The target was the carrier domain-containing protein from Vallitalea guaymasensis.

Target sequence (residues written without a prefix): MTDNNIKEQIVNLINTVKGINLKEEDYDEHLFSSKIDLSPRDLVYVFLKIEELFKTKIPEENIINEDFITINKITEIVSSVR

Starting antibody Fv (heavy chain H: and light chain L:, each numbered sequentially): VH: EVQLVESGGGLIQPGGSLRLSCAASGLTPLDLLSSWVRQAPGKGLEWVSVIVFPYLSEYADSVKGRFTISRDNSKNTLYLQMNSLRAEDTAVYYCARFNNPGFSWGQGTLVTVSS VL: DIQMTQSPSSLSASVGDRVTITCQASQDINDFLNWYQQKPGKAPKLLIYDADNLKTGVPSRFSGSGSGTDFTFTISSLQPEDIATYYCQQDYSSSMTFGQGTRLEIK

The predicted pose of the binder on its target:
């Protein structure tokens, strides 16, 4: 699965969770920023759904390093663990 | 199933400090959200603190500035550092870890703050 | 913080009765509302999650409903082993606030 396919699925998930329509200019936006405004519970839900969707386990080091904070960074994580 | 065991409770004088531990064992998923909840004798459940991912911690107003939540991922252990303890902090303290759906709970550890 | 107001604070009923407990949130919490049972000296036990989902292994006489600010917990036919205190708990924010509890007794 290409990075673009992975990114599209992550974008669709977040769009569904927040009821929004993210554009490419938003893909480096922090998920907690006022523009996207995920709550901590939303972020936990998104994390779990990504593991389910891509049938993978995200290493804790990616969380500790704050790598799970933008669409582009999440795409990189998923690409690297698959 | 994850199993949670609290420890570190006891009797302490007002103004004292205690550190509670919550050790997780068994099949444990990544700890994304963990909380401390307390229950004073004969009273209801009161949320104390939460840690969500490594970079977000929140506290009830009654404990802000006195309590600190933390975790040690290498030991799969959640902590609550309690400083400047007061009589009203007397309670059974439970740890709870998000384990979709809902939370897994420990058995509790009693903290008594009394002269 | 999101305030959870639970009613009644205590309740006495007979075996076989239908029991209803209500919970009101101070703001819209969608369906992020859980119901717990707690027996003396024990940790709370999850019965219902996300307003109306029965936890695996919980008897079908327990149910929940509601969304937004108003939620209901029901025991369709009270059994002796249901003596406990019941709590609602919001799961919408990270603060996880609880209702004050409803103590249920058998007549």
């Amino acid at each position: 699965m290409t990075d673009n396919n992975i990114k599209e699925q992550i974008v669709n998930l977040i769009n569904t969770v927040k009821g929004i329509n993210l554009k490419e200019e938003d893909y480096d936006e922090h998920l907690f920023s006022s523009k996207i405004d995920l709550s901590p519970r939303d972020l936990v839900y998104v994390f779990l759904k990504i593991e389910e969707l891509f049938k993978t386990k995200i290493p804790e080091e990616n969380i500790i390093n704050e790598d799970f904070i933008t669409i582009n960074k999440i795409t990189e994580i998923v690409s690297s663990v698959r | 199933e994850v199993q949670l065991v609290e420890s570190g409770g006891g009797l302490i004088q007002p103004g004292g400090s205690l550190r509670l531990s919550c050790a997780a064992s068994g099949l444990t998923p990544l700890d994304l959200l963990s909380s401390w909840v307390r229950q004073a004798p004969g009273k209801g459940l009161e949320w104390v603190s939460v840690i969500v991912f490594p970079y977000l911690s929140e506290y009830a107003d009654s404990v802000k500035g006195r309590f600190t939540i933390s975790r040690d991922n290498s030991k799969n252990t959640l902590y609550l550092q309690m400083n400047s303890l007061r009589a009203e902090d007397t309670a059974v303290y439970y740890c709870a870890r998000f384990n979709n759906p809902g939370f897994s709970w420990g058995q509790g550890t009693l903290v008594t703050v009394s002269s | 913080d999101i305030q959870m107001t639970q009613s009644p604070s205590s309740l006495s009923a007979s075996v076989g009765d239908r029991v209803t407990i209500t919970c009101q949130a101070s703001q819209d919490i969608n369906d992020f509302l859980n119901w717990y049972q707690q027996k003396p000296g024990k940790a709370p036990k999850l019965l219902i999650y996300d307003a109306d989902n029965l936890k695996t292994g919980v008897p079908s006489r327990f149910s929940g409903s509601g969304s937004g600010t108003d939620f209901t917990f029901t025991i369709s036919s009270l059994q002796p082993e249901d003596i406990a205190t019941y709590y609602c708990q919001q799961d919408y924010s990270s603060s996880m606030t609880f209702g004050q509890g409803t103590r249920l007794e058998i007549k």

All structures and effects on binding described here were computational predictions, not measurements.

## Candidate 1: L:S93G

L:S93G, in CDR-L3, was predicted to improve binding over the starting design. Neither serine nor glycine held a steady contact with the target, and the gains appeared on the heavy chain. H:L33 met V44, while H:Y55 reached L43 and hydrogen-bonded to the backbone of F68. Glycine may have let the loop relax and the antibody settle differently, an indirect effect at most. This candidate became the running best.

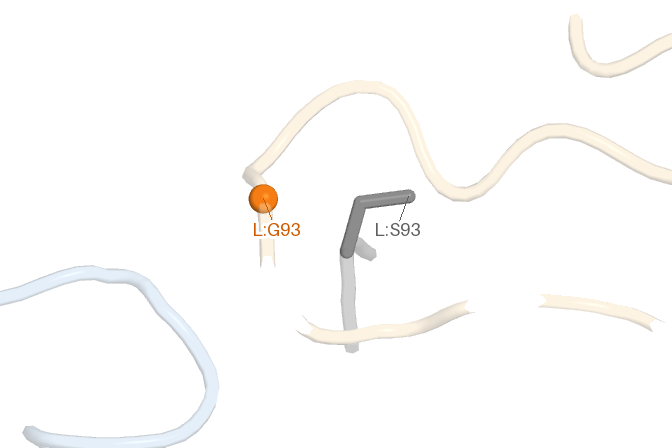
L:S93G has no target residue close enough to draw; close-ups show the old side chain in gray, the new one in orange and target residues in blue. Only one of the repeated predictions is pictured each time, with dashes for its possible hydrogen bonds; the text goes by what most predictions agree on, which may be fewer bonds.

## Candidate 2: H:L33R

H:L33R ranked far lower than the running best. The CDR-H1 leucine had rested against V44, on a target helix, and with arginine the complex could no longer be modelled with confidence. A long, charged side chain was probably hard to accommodate beside this nonpolar surface and the positive R41. Leucine stayed.

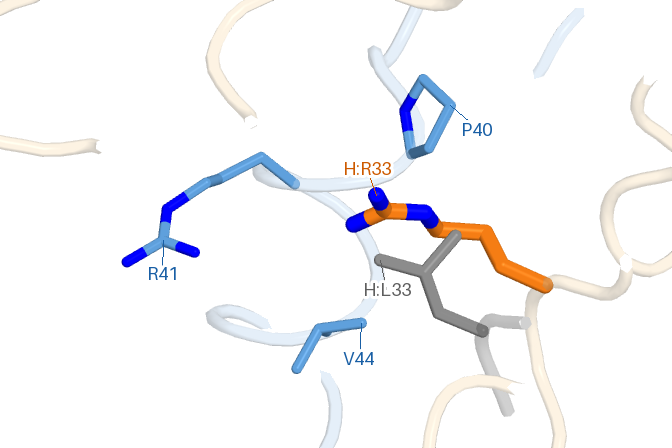
H:L33R is shown with target residues P40, R41 and V44.

## Candidate 3: H:L30V

H:L30V was predicted to leave binding about the same. Leucine at this CDR-H1 position touched F47, E60 and I63, whereas the shorter valine reached only E60. H:Y55 also lost its packing against F68. These contacts apparently contributed little, but the mutation offered no advantage and was not kept.

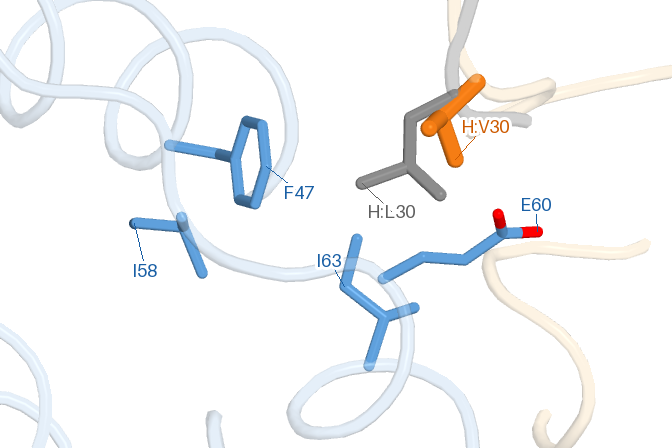
H:L30V is shown with target residues F47, I58, E60 and I63.

## Candidate 4: H:P54A

H:P54A, in CDR-H2, was expected to enhance affinity. Proline had lain against I63 and E66, while alanine formed a backbone-to-backbone hydrogen bond with I63. The neighboring H:Y55 shifted its packing from F32, L43 and F68 toward I63 and I64. Proline restricts the backbone and has no amide hydrogen to donate, so removing it plausibly let the loop fit this end of the target helix better. The mutation was carried forward.

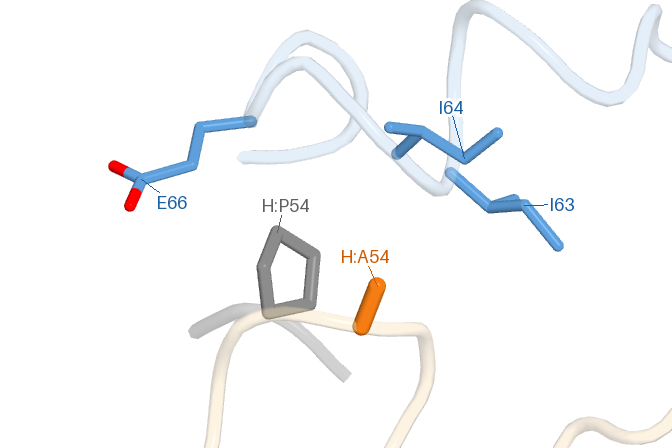
H:P54A is shown with target residues I63, I64 and E66.

## Candidate 5: H:A54R

H:A54R ranked level with the running best. Arginine exchanged the backbone bond to I63 for packing and a salt bridge with E60. Elsewhere, H:F53 picked up V44 and H:N100 picked up L48, while H:Y55 left I64. With such different side chains faring alike, the earlier gain probably came from removing proline more than from anything particular to alanine. Alanine was retained.

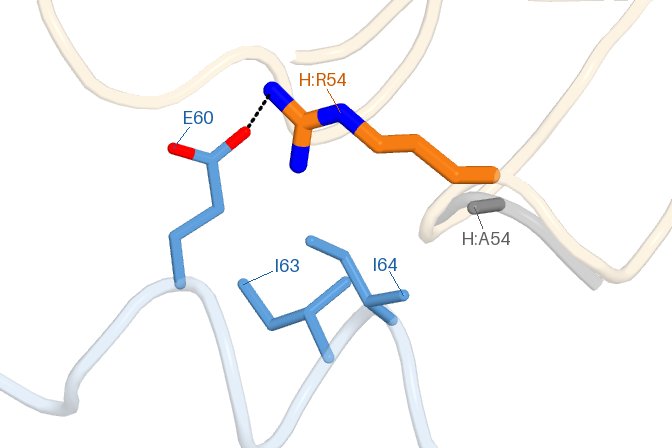
H:A54R is shown with target residues E60, I63 and I64.

## Candidate 6: L:D91T

L:D91T was expected to have little effect on affinity. The CDR-L3 aspartate both touched R41 and formed a salt bridge with it, and threonine preserved only the touch. The backbone bond between H:A54 and I63 also disappeared. L:D50 offered R41 another acidic partner, which may explain why this charge was dispensable. The running best did not change.

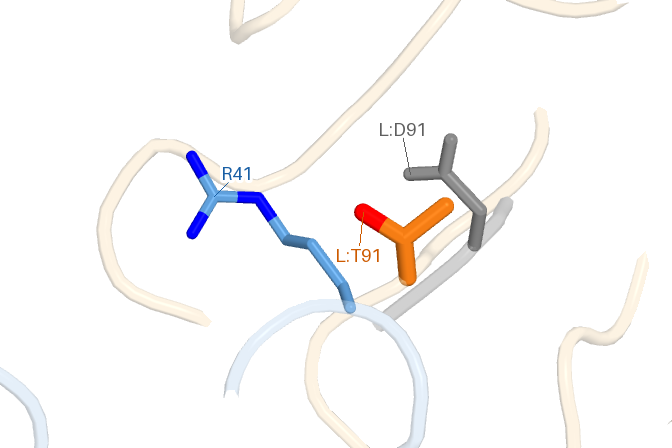
L:D91T is shown with target residue R41.

## Candidate 7: H:Y55W

For H:Y55W, predicted binding was essentially unchanged. The CDR-H2 tyrosine lay against I63, I64, E66 and I69 and hydrogen-bonded to the backbone of F68. Tryptophan covered F32, I64, E66 and I69 and bonded to the backbone of I63 instead. The H:A54 backbone bond was lost, as were the contact from L:F32 and the salt bridge from L:D50, both to R41. The larger ring seemed to fit without a net benefit, and tyrosine stayed.

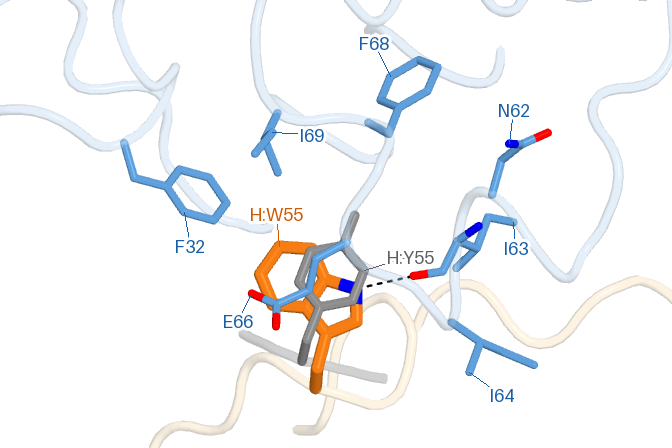
H:Y55W is shown with target residues F32, N62, I63, I64, E66, F68 and I69.

## Candidate 8: H:Y55I

H:Y55I also ranked about the same as the running best. Isoleucine contacted only F32 and I69 and could not replace the tyrosine's hydrogen bond. H:L32 moved from L48 to I63, H:F53 gained V44, H:F98 gained R41, and H:A54 lost its backbone bond. Nonpolar contact, helped by these adjustments, apparently sufficed without an aromatic ring or a hydroxyl. The mutation was not adopted.

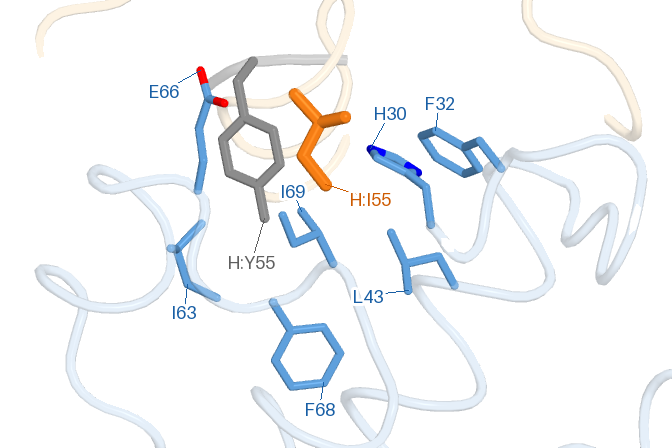
H:Y55I is shown with target residues H30, F32, L43, I63, E66, F68 and I69.

## Candidate 9: L:S94T

L:S94T, in CDR-L3, was predicted neither to strengthen nor to weaken binding appreciably. Threonine sat against P40 just as serine had. New contacts joined H:F98 to R41, H:N100 to L48 and L:Y92 to S39, while H:L32 left L48 and both H:A54 and H:Y55 lost their hold on I63. The extra methyl group reached no new target residue, and the other shifts seemed to balance out. Serine remained.

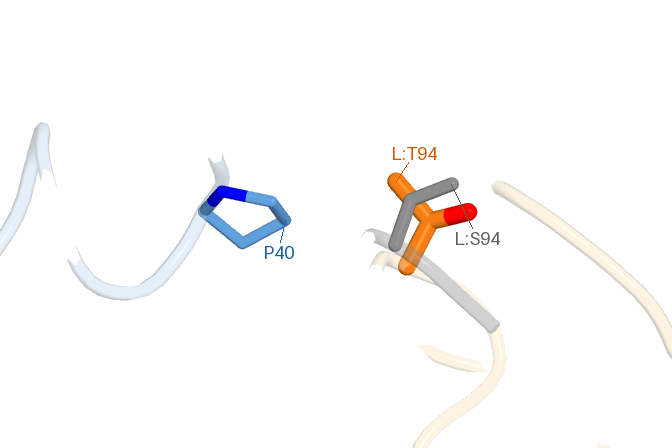
L:S94T is shown with target residue P40.

## Candidate 10: H:F53G

H:F53G was predicted to impair binding. This CDR-H2 phenylalanine nestled among L43, F47, I63 and F68, a hydrophobic cluster drawn from separate stretches of the target. Glycine made no lasting contact, and the H:A54 backbone bond was lost. H:Y55 gained packing with L43 and F68, and H:F98 with R41, but these apparently could not make up for the missing ring. Phenylalanine was kept.

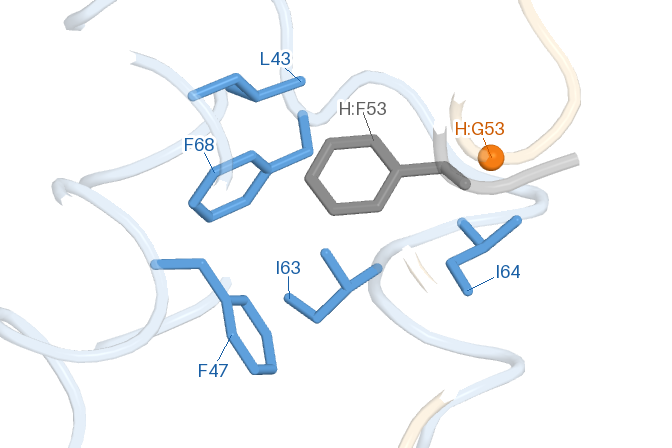
H:F53G is shown with target residues L43, F47, I63, I64 and F68.

## Candidate 11: L:F32E

L:F32E, in CDR-L1, was predicted to strengthen binding. Phenylalanine had simply leaned against R41. Glutamate kept that contact and added a salt bridge, joining L:D50 and L:D91 around the same arginine. It also brought a negative charge close to D42, but the attraction to R41 seemed to outweigh any repulsion. This candidate became the running best.

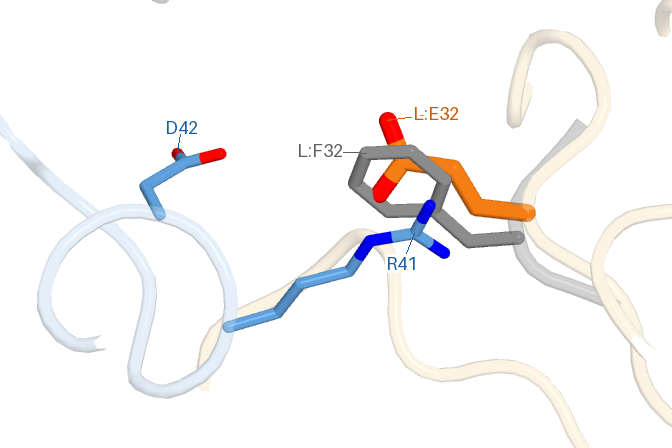
L:F32E is shown with target residues R41 and D42.

## Candidate 12: H:Y55H

H:Y55H was expected to reduce affinity sharply. In the running best, tyrosine hydrogen-bonded to the backbones of N62 and F68 and lay against I63, I64, E66 and I69. Histidine touched E66 and bonded to the backbone of I64. H:V52 gained F32, H:A54 gained I64 and H:L56 gained H30, while H:L30 lost I63 and H:F98 lost V44.

Because isoleucine had been tolerated, the missing tyrosine hydrogen bonds were an unlikely explanation on their own. Tyrosine, tryptophan and isoleucine all reached I69 and histidine did not, suggesting a need for hydrophobic contact there, although the two earlier substitutions were made before L:F32E. Tyrosine stayed.

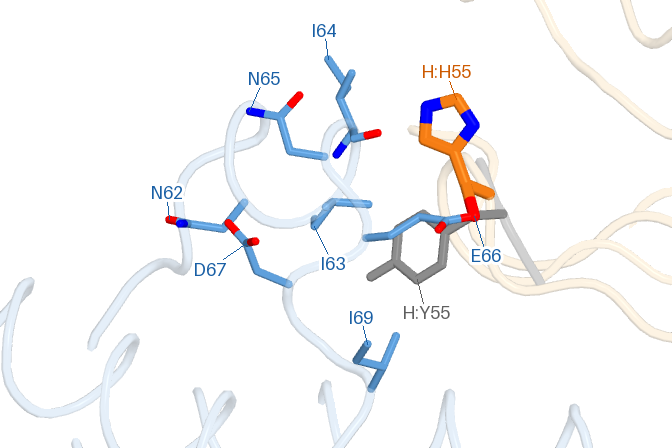
H:Y55H is shown with target residues N62, I63, I64, N65, E66, D67 and I69.

## Candidate 13: L:G93Q

L:G93Q ranked lower than the running best. Glycine only grazed S39 and P40, and glutamine did no more than brush P40. L:S94 and L:M96 gained contact with P40 and H:F98 with R41, but the salt bridge from L:E32 to R41 broke. Since glycine had also outranked serine, the loop probably benefited from its flexibility or lack of bulk. Glycine was retained.

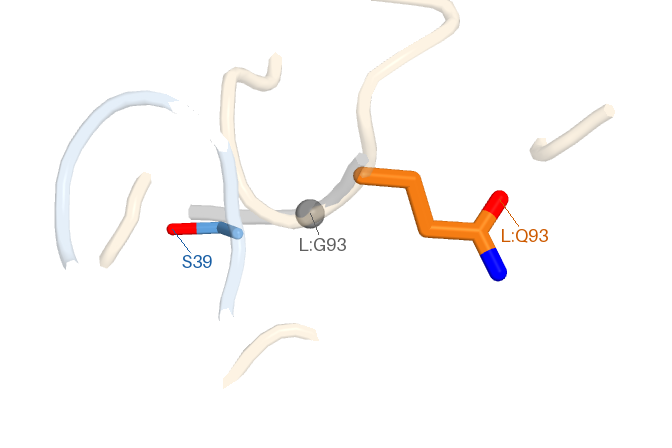
L:G93Q is shown with target residue S39.

## Candidate 14: H:F53W

H:F53W was predicted to weaken binding. Tryptophan met the same residues as phenylalanine, namely L43, F47, I63 and F68, so the contacts did not explain the drop. Together with the glycine result, it suggested a hollow that needed filling but suited the smaller phenyl ring better than an indole. The running best stood.

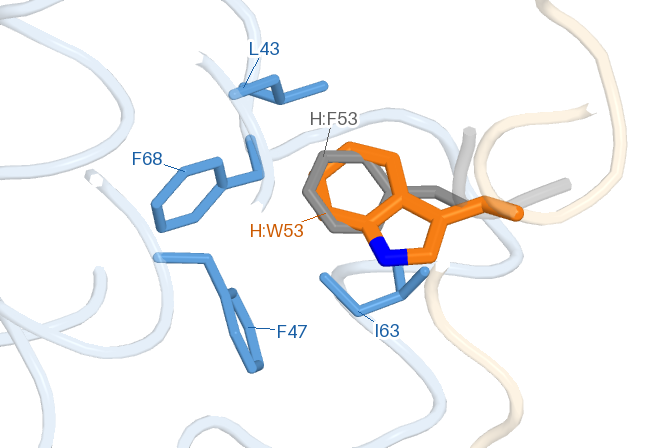
H:F53W is shown with target residues L43, F47, I63 and F68.

## Candidate 15: L:S94H

L:S94H was predicted to improve binding by a large margin. In the running best, serine made only glancing contact with S39 and P40. Histidine settled against F32, L38, S39 and P40 and hydrogen-bonded to D37 and the backbone of L38. H:L56 also gained H30, while H:L33 lost P40. The imidazole ring apparently supplied the reach that serine and threonine lacked, along with polar atoms suited to this target loop. The mutation was carried forward.

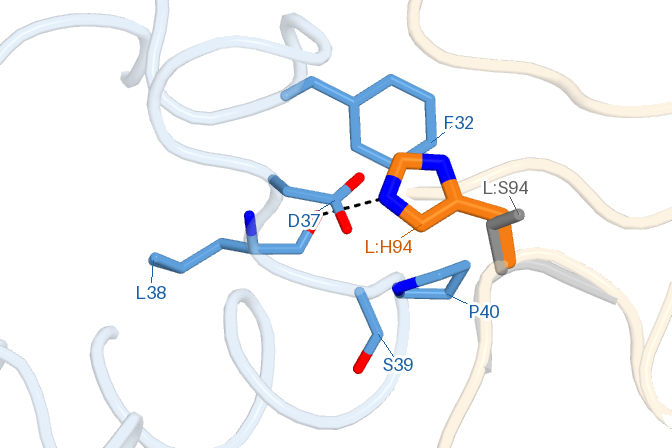
L:S94H is shown with target residues F32, D37, L38, S39 and P40.

## Candidate 16: H:L33A

H:L33A left the ranking about where it was. Alanine scarcely reached V44, which leucine had contacted firmly, while H:L30 gained F47 and H:F98 gained L48. The leucine thus appeared dispensable, suggesting that the earlier large drop came from arginine's charge or size. The mutation was not kept.

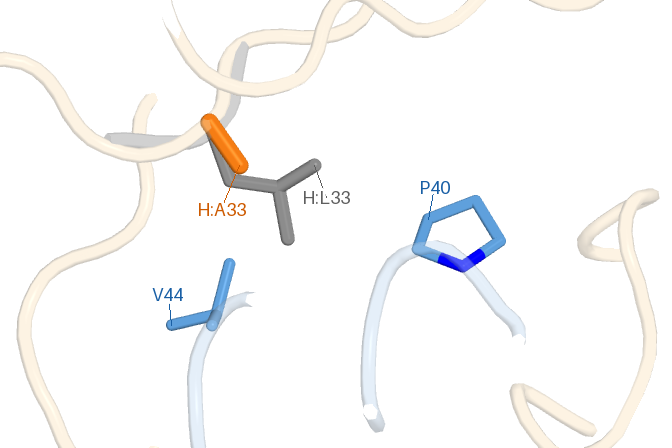
H:L33A is shown with target residues P40 and V44.

## Final design and target preferences

The best design overall was candidate 15, carrying H:P54A + L:F32E + L:S93G + L:S94H. It ranked far higher than the start, and its interface was predicted with confidence.

Final sequence: VH: EVQLVESGGGLIQPGGSLRLSCAASGLTPLDLLSSWVRQAPGKGLEWVSVIVFAYLSEYADSVKGRFTISRDNSKNTLYLQMNSLRAEDTAVYYCARFNNPGFSWGQGTLVTVSS VL: DIQMTQSPSSLSASVGDRVTITCQASQDINDELNWYQQKPGKAPKLLIYDADNLKTGVPSRFSGSGSGTDFTFTISSLQPEDIATYYCQQDYGHSMTFGQGTRLEIK

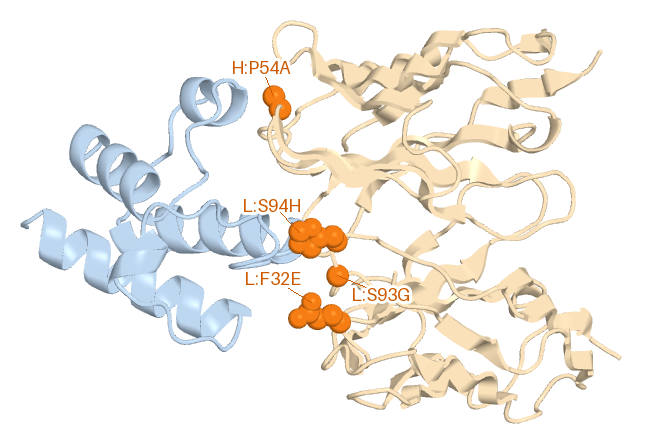
The whole final complex is shown with the target in pale blue, the binder in pale orange and the side chains that differ from the start as orange spheres.

On the heavy chain, the predictions favored hydrophobic side chains of the right size. Phenylalanine at H:53 suited the cluster of L43, F47, I63 and F68 better than glycine or tryptophan. H:55 needed a residue able to reach I69, with tyrosine, tryptophan and isoleucine ranking alike, and H:54 accepted either alanine or arginine in place of proline. H:L32, H:V50, H:V52 and H:F98 covered the helix from P40 to L48 but were never varied. H:30 and H:33 tolerated smaller nonpolar residues.

On the light chain, the predictions favored histidine at L:94 against the D37 to P40 stretch, which gave the largest gain, and glycine beside it at L:93. They also favored acidic partners for R41, notably glutamate at L:32, although the charge at L:91 was not essential.

The choices most strongly disfavored were arginine at H:33 and histidine at H:55. The predictions also argued against proline at H:54, serine or glutamine at L:93, and removing or enlarging the ring at H:53.